# Fitting a helical minibinder to the UPF0125 protein Nit79A3_2371

The surface covered by the binder consisted of several strands and their neighboring loops on Nit79A3_2371, a UPF0125 protein from an unclassified Nitrosomonas. It offered aromatic rings, exposed arginines and a loop rich in leucine, isoleucine and proline. The 93-residue binder lay across it mainly through helix 4, with further contacts from helices 1, 2 and 3.

Target sequence: MTVFFQVEIVYALPHIQILEKLDVSAGCTVEQAIRRSGILDRFPEIDLIKNQLGIFGKFAQPGTHLQPNDRIEIYRPLIIDPKETRRIRAKKSLHLESRR

Starting binder sequence: DKELEKLVKEFLKLAKKYIKNYEKFKDEKDFLKAFDKAEKAENKVLKYLGVKKDDSRKLVRKLKDLSKEDLLTIIFFRQDLVQVEKARKERAQ

In silico complex, binder last:
Amino acid sequence: MTVFFQVEIVYALPHIQILEKLDVSAGCTVEQAIRRSGILDRFPEIDLIKNQLGIFGKFAQPGTHLQPNDRIEIYRPLIIDPKETRRIRAKKSLHLESRR
Amino acid sequence: DKELEKLVKEFLKLAKKYIKNYEKFKDEKDFLKAFDKAEKAENKVLKYLGVKKDDSRKLVRKLKDLSKEDLLTIIFFRQDLVQVEKARKERAQ
Repeated sequence: MTVFFQVEIVYALPHIQILEKLDVSAGCTVEQAIRRSGILDRFPEIDLIKNQLGIFGKFAQPGTHLQPNDRIEIYRPLIIDPKETRRIRAKKSLHLESRR
Repeated sequence: DKELEKLVKEFLKLAKKYIKNYEKFKDEKDFLKAFDKAEKAENKVLKYLGVKKDDSRKLVRKLKDLSKEDLLTIIFFRQDLVQVEKARKERAQ
């Protein structure tokens, strides 16, 4: 028995959050939902080969099958160097010599 | 639960600061510092709730009483966090 169910697609930018809702049937994959939503036409910078995808914060493959109320996430390219987030120093530079 | 509210309020404050300045950071160190502060605040929330760092669905569910805006703030921050965590794990191997 085929049942239609709702999923969401989120593409969050710093100044605007795009949330698309659509109805899909069993067997629909993450990629199929994204392509049906029209979001790729609205945001041509999205590339399903390069952008990572997720469902509720867990990485998903384009072929992952959807479940009711899944929230598909199209991840922005990471601009933070993850190596530097672990190396943010708490140490201070040596104090500048007091002029007086 | 006063302690949870305090921890969540601090996390949201720092996450919103990170997001507000996302495109306008002039200094990479300030941007990285903002991310680090928000991550540390989130870790305290996760520890208090007993939620694993990689379990965004459970975190959002336990905080569902927050406003829609506040929940979206958490989702925005976690999108960057999950990518950072993936990169950290790959380099540790």

Every structure and every verdict on binding here came from computation rather than experiment. Each round changed the current lead, meaning the best binder up to that point.

## Round 1: Glu5→Ile + Val60→Asp

Neither Glu5 in binder helix 1 nor Val60 in helix 3 had a steady contact with the target. Given Glu5→Ile + Val60→Asp, the model expected improved binding, and the variant became the current lead.

Asp60 packed against target Phe56 and formed a salt bridge with target Arg71, while Ile5 stayed out of contact. The new charge pair seemed the likelier cause, although the two changes were not separated.

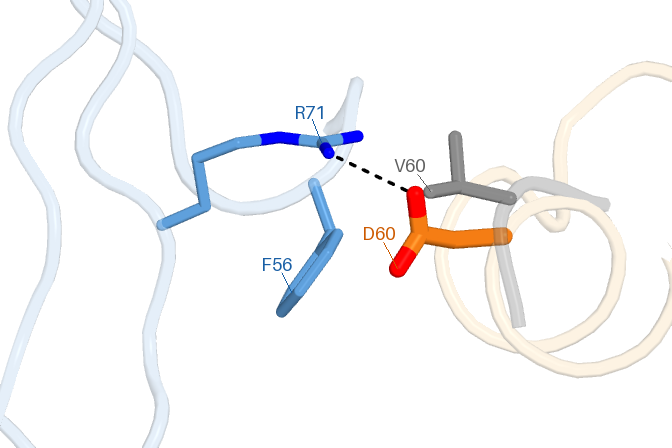
Val60→Asp near target Phe56 and Arg71, with the old binder laid onto the new pose, the old side chain gray, the new one orange and target residues blue. Here and below, any dashes link polar atoms that lie close in one sampled model; the description keeps to bonds found in a majority of the models.

## Round 2: Gln79→Glu + Asp80→Trp

In binder helix 4, Gln79 lay against target Tyr75 and hydrogen-bonded to target Arg76, with which binder Asp80 formed a salt bridge. The Gln79→Glu + Asp80→Trp variant was predicted to bind far worse and was dropped.

Glu79 kept the Tyr75 contact and bonded to the backbone of Arg76. Trp80 rested on target Leu78, but the salt bridge was gone, as was some packing by binder Phe31, Phe35 and Asp60. Losing that charge pair plausibly outweighed anything the large ring offered, though Glu79 may have contributed.

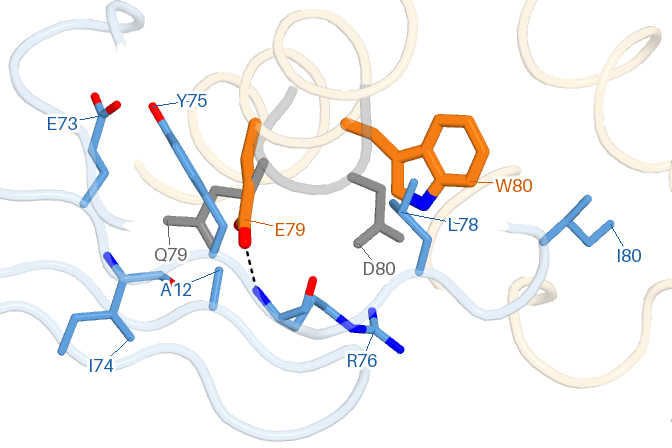
Gln79→Glu + Asp80→Trp beside target Tyr75, Arg76 and Leu78.

## Round 3: Arg91→Met

Binder Arg91, late in helix 4, touched target Pro82 and hydrogen-bonded to its backbone, but sat near the like charge of target Arg86. In predicted binding, Arg91→Met left the binder on par with the current lead, which stood.

Met91 packed against Arg86 and gave up Pro82. Relief from repulsion may have offset the lost hydrogen bond.

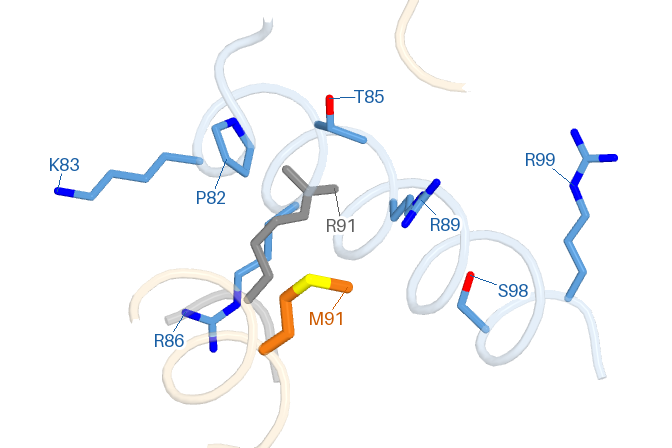
Arg91→Met with target Pro82, Lys83 and Arg86.

## Round 4: Leu32→Phe

Leu32 in binder helix 2 rested against target Ile80. With Leu32→Phe, binding was expected to stay level with the current lead, and leucine was retained.

Phe32 found no lasting contact, and binder Phe35 and Val84 also came away from Ile80. These particular contacts apparently counted for little.

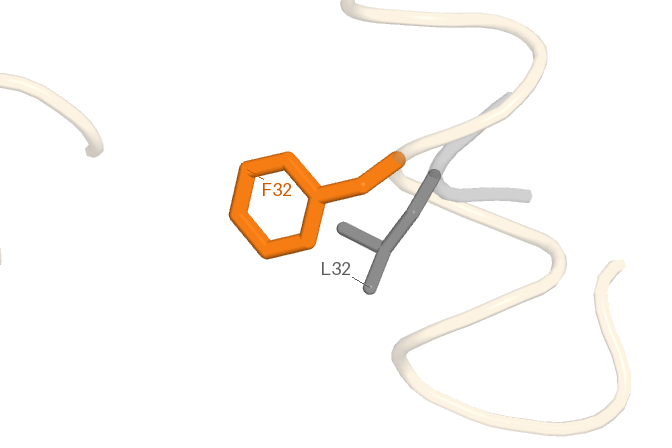
Leu32→Phe, with the old binder laid onto the new pose and no target residue near enough to draw.

## Round 5: Ala87→Leu

Ala87 in binder helix 4 touched target Pro82. With Ala87→Leu made, binding was predicted to be better, and the change was carried forward.

Leu87 reached target Leu78 and Ile80. Binder Glu28 also met Ile80, while binder Phe35 and Val84 left it and Gln79 lost its hydrogen bond to target Arg76. The longer side chain probably helped by covering hydrophobic loop surface beyond alanine's reach.

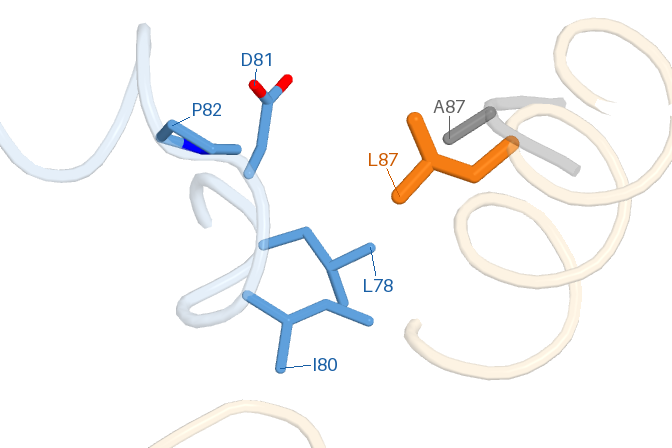
Ala87→Leu beside target Leu78, Ile80 and Pro82.

## Round 6: Gln79→Asn + Glu85→Ile

In binder helix 4, Gln79 still lay against target Tyr75, and Glu85 had no steady target partner. Given Gln79→Asn + Glu85→Ile, the model expected improved binding, and both changes entered the current lead.

Asn79 kept the same partner, Ile85 gained none, and binder Leu87 slipped off target Leu78. The contacts did not explain the gain.

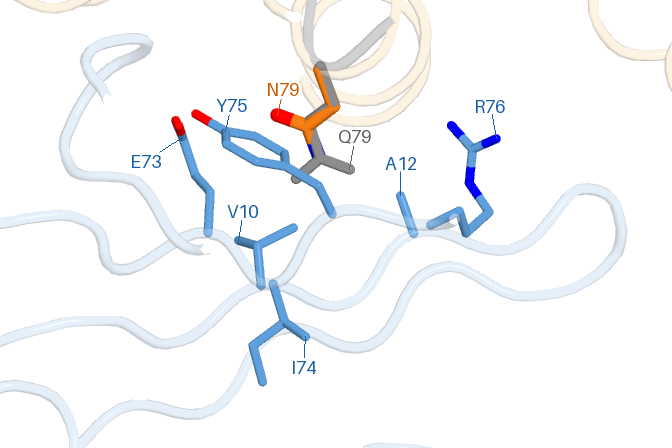
Gln79→Asn among target Glu73, Tyr75 and Arg76.

## Round 7: Asp80→Val

Binder Asp80 paired with target Arg76 and packed against target Leu78. The Asp80→Val variant bound worse, by prediction, and was set aside.

Val80 only grazed Leu78. Binder Tyr22 and Phe76 lost their contacts with Arg76, and binder Glu23 left target His15 to pair with that arginine. This single change suggested that aspartate both balanced the arginine's charge and held it in place for neighboring binder residues.

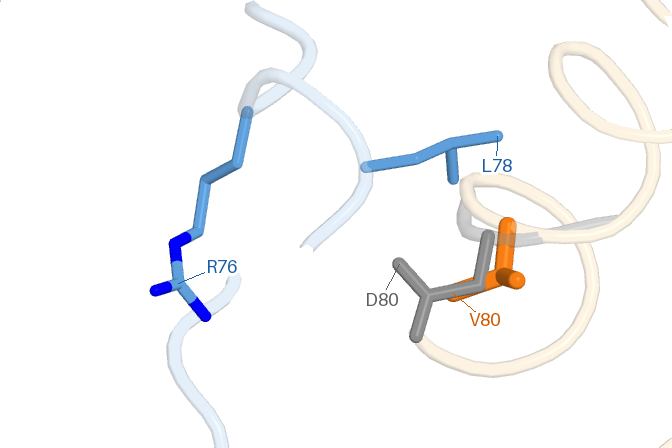
Asp80→Val with target Arg76 and Leu78.

## Round 8: Tyr22→Phe + Phe76→Tyr

Tyr22 in binder helix 1 touched target Pro14 and Ile79 and hydrogen-bonded to target Arg76. Phe76 in binder helix 4 nestled among target Ala12, Leu13, Pro14 and Arg76. In modelled binding, Tyr22→Phe + Phe76→Tyr made the binder inferior to the current lead, so neither was kept.

Phe22 lay against target Pro14, Arg76 and Leu78 without a hydrogen bond. Tyr76 kept its neighbors, added target Gln17 and bonded to Arg76. The hydroxyl may have been missed at position 22, or costly to bury at position 76, or both.

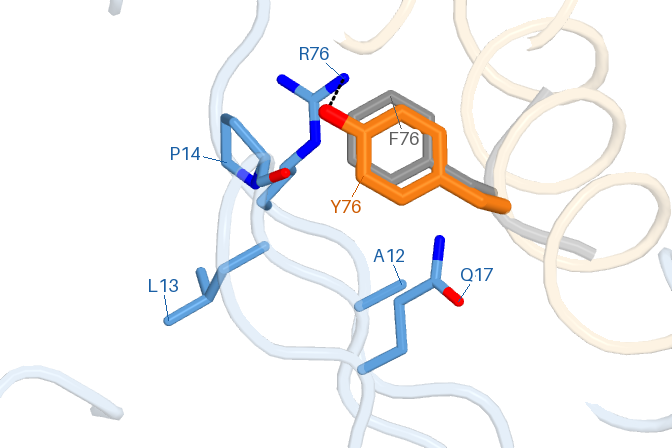
Phe76→Tyr among target Ala12, Leu13, Pro14, Gln17 and Arg76.

## Round 9: Asp60→Val + Asn79→Gln

Binder Asp60 held the salt bridge to target Arg71, and binder Asn79 touched target Tyr75. Once Asp60→Val + Asn79→Gln restored the starting residues, binding was expected to decrease sharply, and the current lead stood.

Val60 scarcely reached Arg71, while Gln79 stayed on Tyr75. The missing salt bridge was the most evident explanation, in agreement with round 1, although glutamine could have shared the cost.

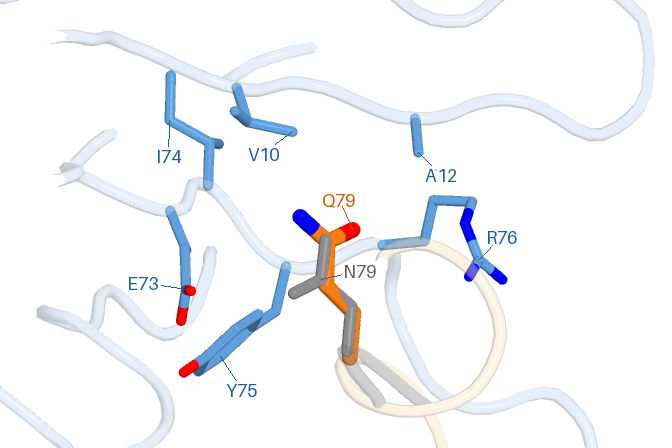
Asn79→Gln near target Glu73, Tyr75 and Arg76.

## Round 10: Ile19→Val + Phe31→Tyr

Ile19 in binder helix 1 met target Pro14, and Phe31 in binder helix 2 covered target Ile79 and Ile80. With Ile19→Val + Phe31→Tyr made, predicted binding was comparable, and the pair was not adopted.

Val19 only brushed Pro14, and Tyr31 kept Ile80 alone. Binder Gln83 and Leu87 picked up target Phe59 and Leu78, respectively, perhaps making up for the lost packing.

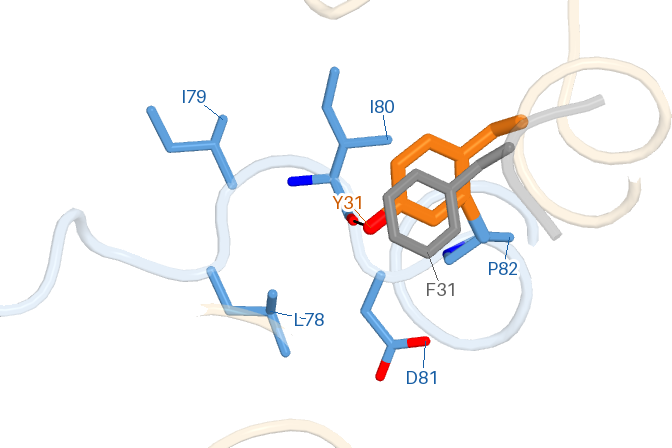
Phe31→Tyr beside target Leu78, Ile79 and Ile80.

## Round 11: Asn79→Tyr

Binder Asn79 sat near the target's strands, against target Tyr75. Given Asn79→Tyr, the model expected greatly diminished binding, and asparagine stayed.

Tyr79 hydrogen-bonded to the backbone of target Val10 and Tyr11 and pressed against both, along with target Ala12, Glu73, Tyr75 and Arg76. Binder Ile19 lost target Pro14. The added contacts did not account for the drop, but the ring may have crowded a site suited to a small residue.

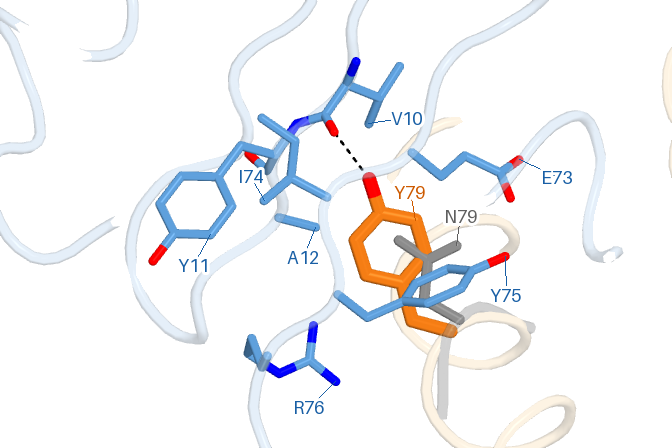
Asn79→Tyr among target Val10, Tyr11, Ala12, Glu73 and Tyr75.

## Round 12: Asn79→Gln + Asp80→Leu

Binder Asn79 touched target Tyr75, and binder Asp80 engaged target Arg76 and Leu78. The Asn79→Gln + Asp80→Leu variant was computed to bind far worse and was discarded.

Gln79 added target Glu73, but Leu80 hardly met Leu78. As in round 7, binder Tyr22 and Phe76 lost their hold on Arg76, and binder Glu23 lost its bond to target His15. Removing the carboxylate again seemed to unsettle a whole network, with glutamine possibly adding to the loss.

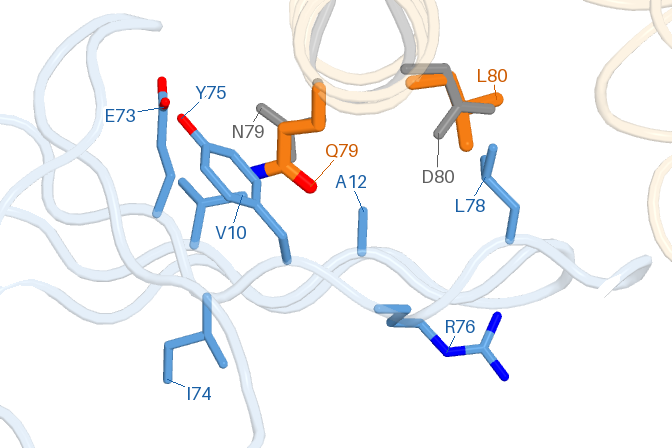
Asn79→Gln + Asp80→Leu with target Glu73, Tyr75, Arg76 and Leu78.

## Round 13: Glu23→Leu

Glu23 in binder helix 1 lay against target Pro14 and hydrogen-bonded to target His15. In predicted binding, Glu23→Leu put the binder on par with the current lead, which was unchanged.

Leu23 packed against both residues, and several contacts shifted elsewhere. Nonpolar contact with the histidine ring apparently could stand in for the hydrogen bond.

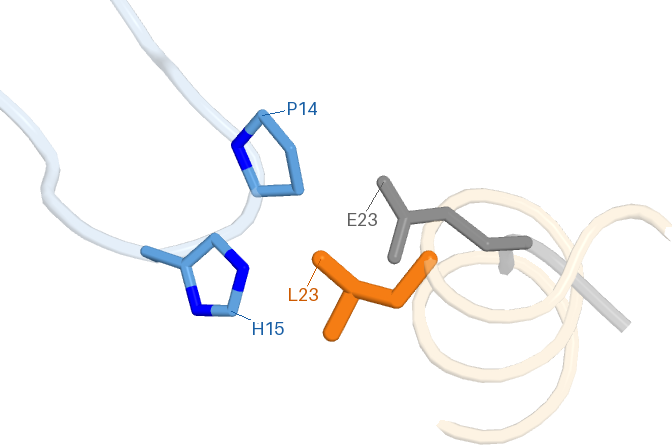
Glu23→Leu beside target Pro14 and His15.

## Round 14: Leu72→Ile + Val82→Asp

In binder helix 4, Leu72 touched target Gln17 and Leu19, while Val82 sat against target Gly57, Phe59 and Tyr75. With Leu72→Ile + Val82→Asp, binding was expected to decrease relative to the current lead, and both were dropped.

Ile72 lost Leu19. Asp82 hydrogen-bonded to Tyr75 but lost Phe59 and came near the like charge of target Glu73. An acid probably suited this aromatic patch poorly, though its effect was not isolated.

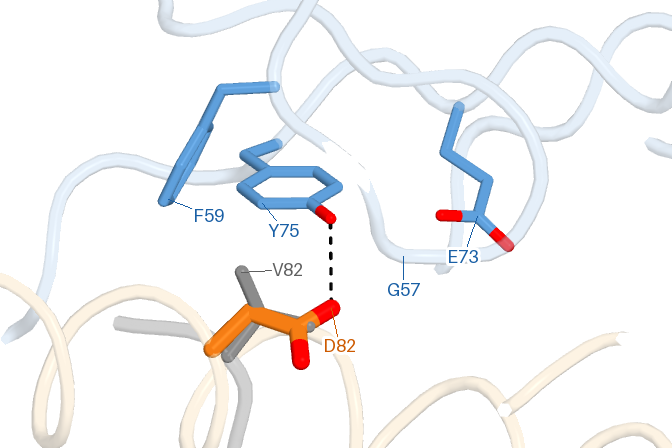
Val82→Asp among target Gly57, Phe59, Glu73 and Tyr75.

## Round 15: Asp54→Arg

Asp54, in a binder loop, made only glancing contact with target Lys58. With Asp54→Arg made, binding was predicted to be comparable, and the current lead stood.

Arg54 merely skimmed target Phe56 and Lys58. The position was presumably too peripheral for even a charge reversal to matter.

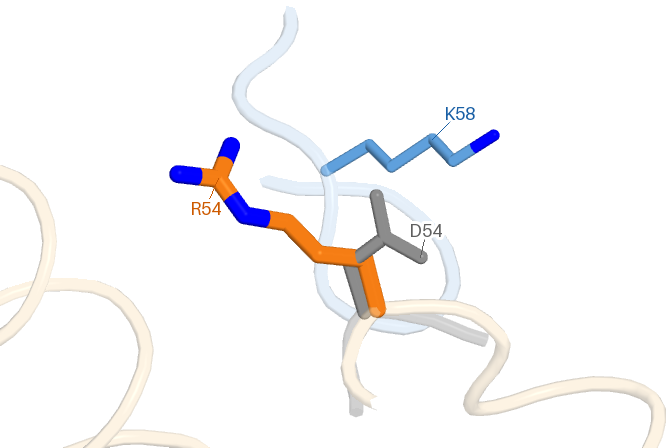
Asp54→Arg near target Lys58.

## Round 16: Arg57→Ala + Leu72→Asp

Arg57 in binder helix 3 rested on target Phe56 and formed a salt bridge with target Asp70. Binder Leu72 touched target Gln17 and Leu19. Given Arg57→Ala + Leu72→Asp, the model expected essentially unaltered binding, and neither was carried forward.

Ala57 kept Phe56 without the salt bridge. Asp72 left Leu19 but stayed against Gln17 and gained a backbone hydrogen bond there, and binder Ile75 also met Gln17. Either the bridge contributed little or the new contacts compensated.

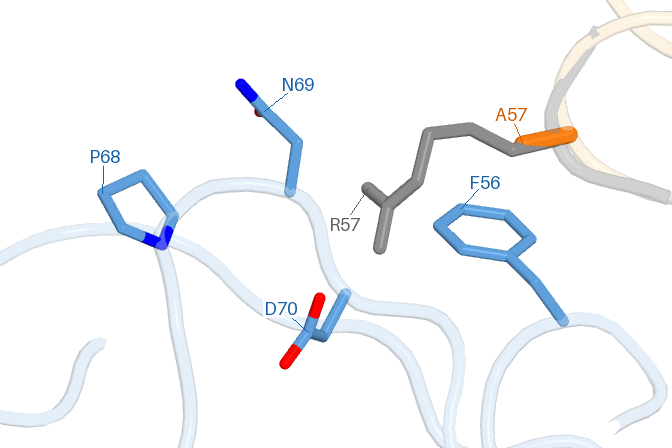
Arg57→Ala with target Phe56, Asn69 and Asp70.

## Round 17: Glu23→Asp + Asn79→Gln

Binder Glu23 contacted target Pro14 and His15, and binder Asn79 touched target Tyr75. The Glu23→Asp + Asn79→Gln variant was predicted to bind worse and was not kept.

The shorter Asp23 retained the His15 hydrogen bond but lost Pro14, while Gln79 remained on Tyr75. Reduced packing at position 23 or extra length at position 79 could have been responsible.

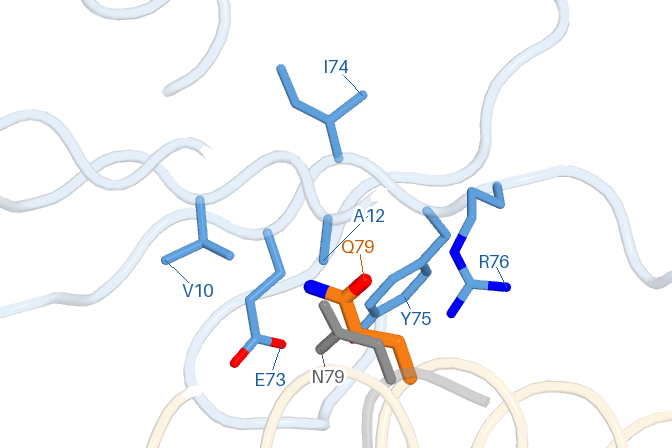
Asn79→Gln beside target Val10, Glu73 and Tyr75.

## The final design and what the target wants

The best design came from round 6 and carried Glu5→Ile + Val60→Asp + Gln79→Asn + Glu85→Ile + Ala87→Leu. It was predicted to bind far better than the start, with a confidently modelled interface.

Final binder sequence: DKELIKLVKEFLKLAKKYIKNYEKFKDEKDFLKAFDKAEKAENKVLKYLGVKKDDSRKLDRKLKDLSKEDLLTIIFFRNDLVQVIKLRKERAQ

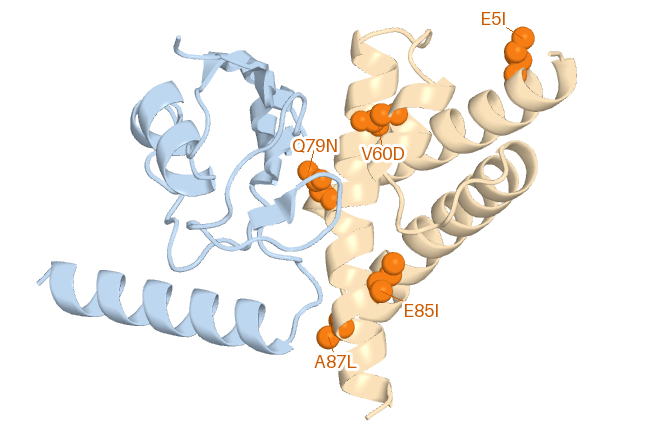
The whole final complex, with the target pale blue, the binder pale orange and side chains that differ from the start as orange spheres.

The predictions favored aspartates at binder positions 60 and 80, facing target Arg71 and Arg76. Position 80 had the firmer evidence, since every nonpolar replacement fared worse, including one made alone. Around target Arg76, binder Tyr22 and Phe76 were preferred to the swapped pair.

The predictions also favored hydrophobic side chains along binder helix 4: leucine at position 87 to reach the loop around target Ile80 and, less certainly, valine at position 82 against target Phe59 and Tyr75. At binder position 79 they leaned toward compact asparagine. Tyrosine was strongly disfavored there, and glutamine consistently did worse, though always alongside another change.

Binder position 23 accepted glutamate or leucine, both long enough to reach target Pro14. Binder positions 19, 31, 32, 54, 57, 72 and 91 tolerated the substitutions tried. The changes to avoid, by these predictions, were removing either arginine's acidic partner, adding bulk at position 79 and, probably, placing an acid beside target Glu73.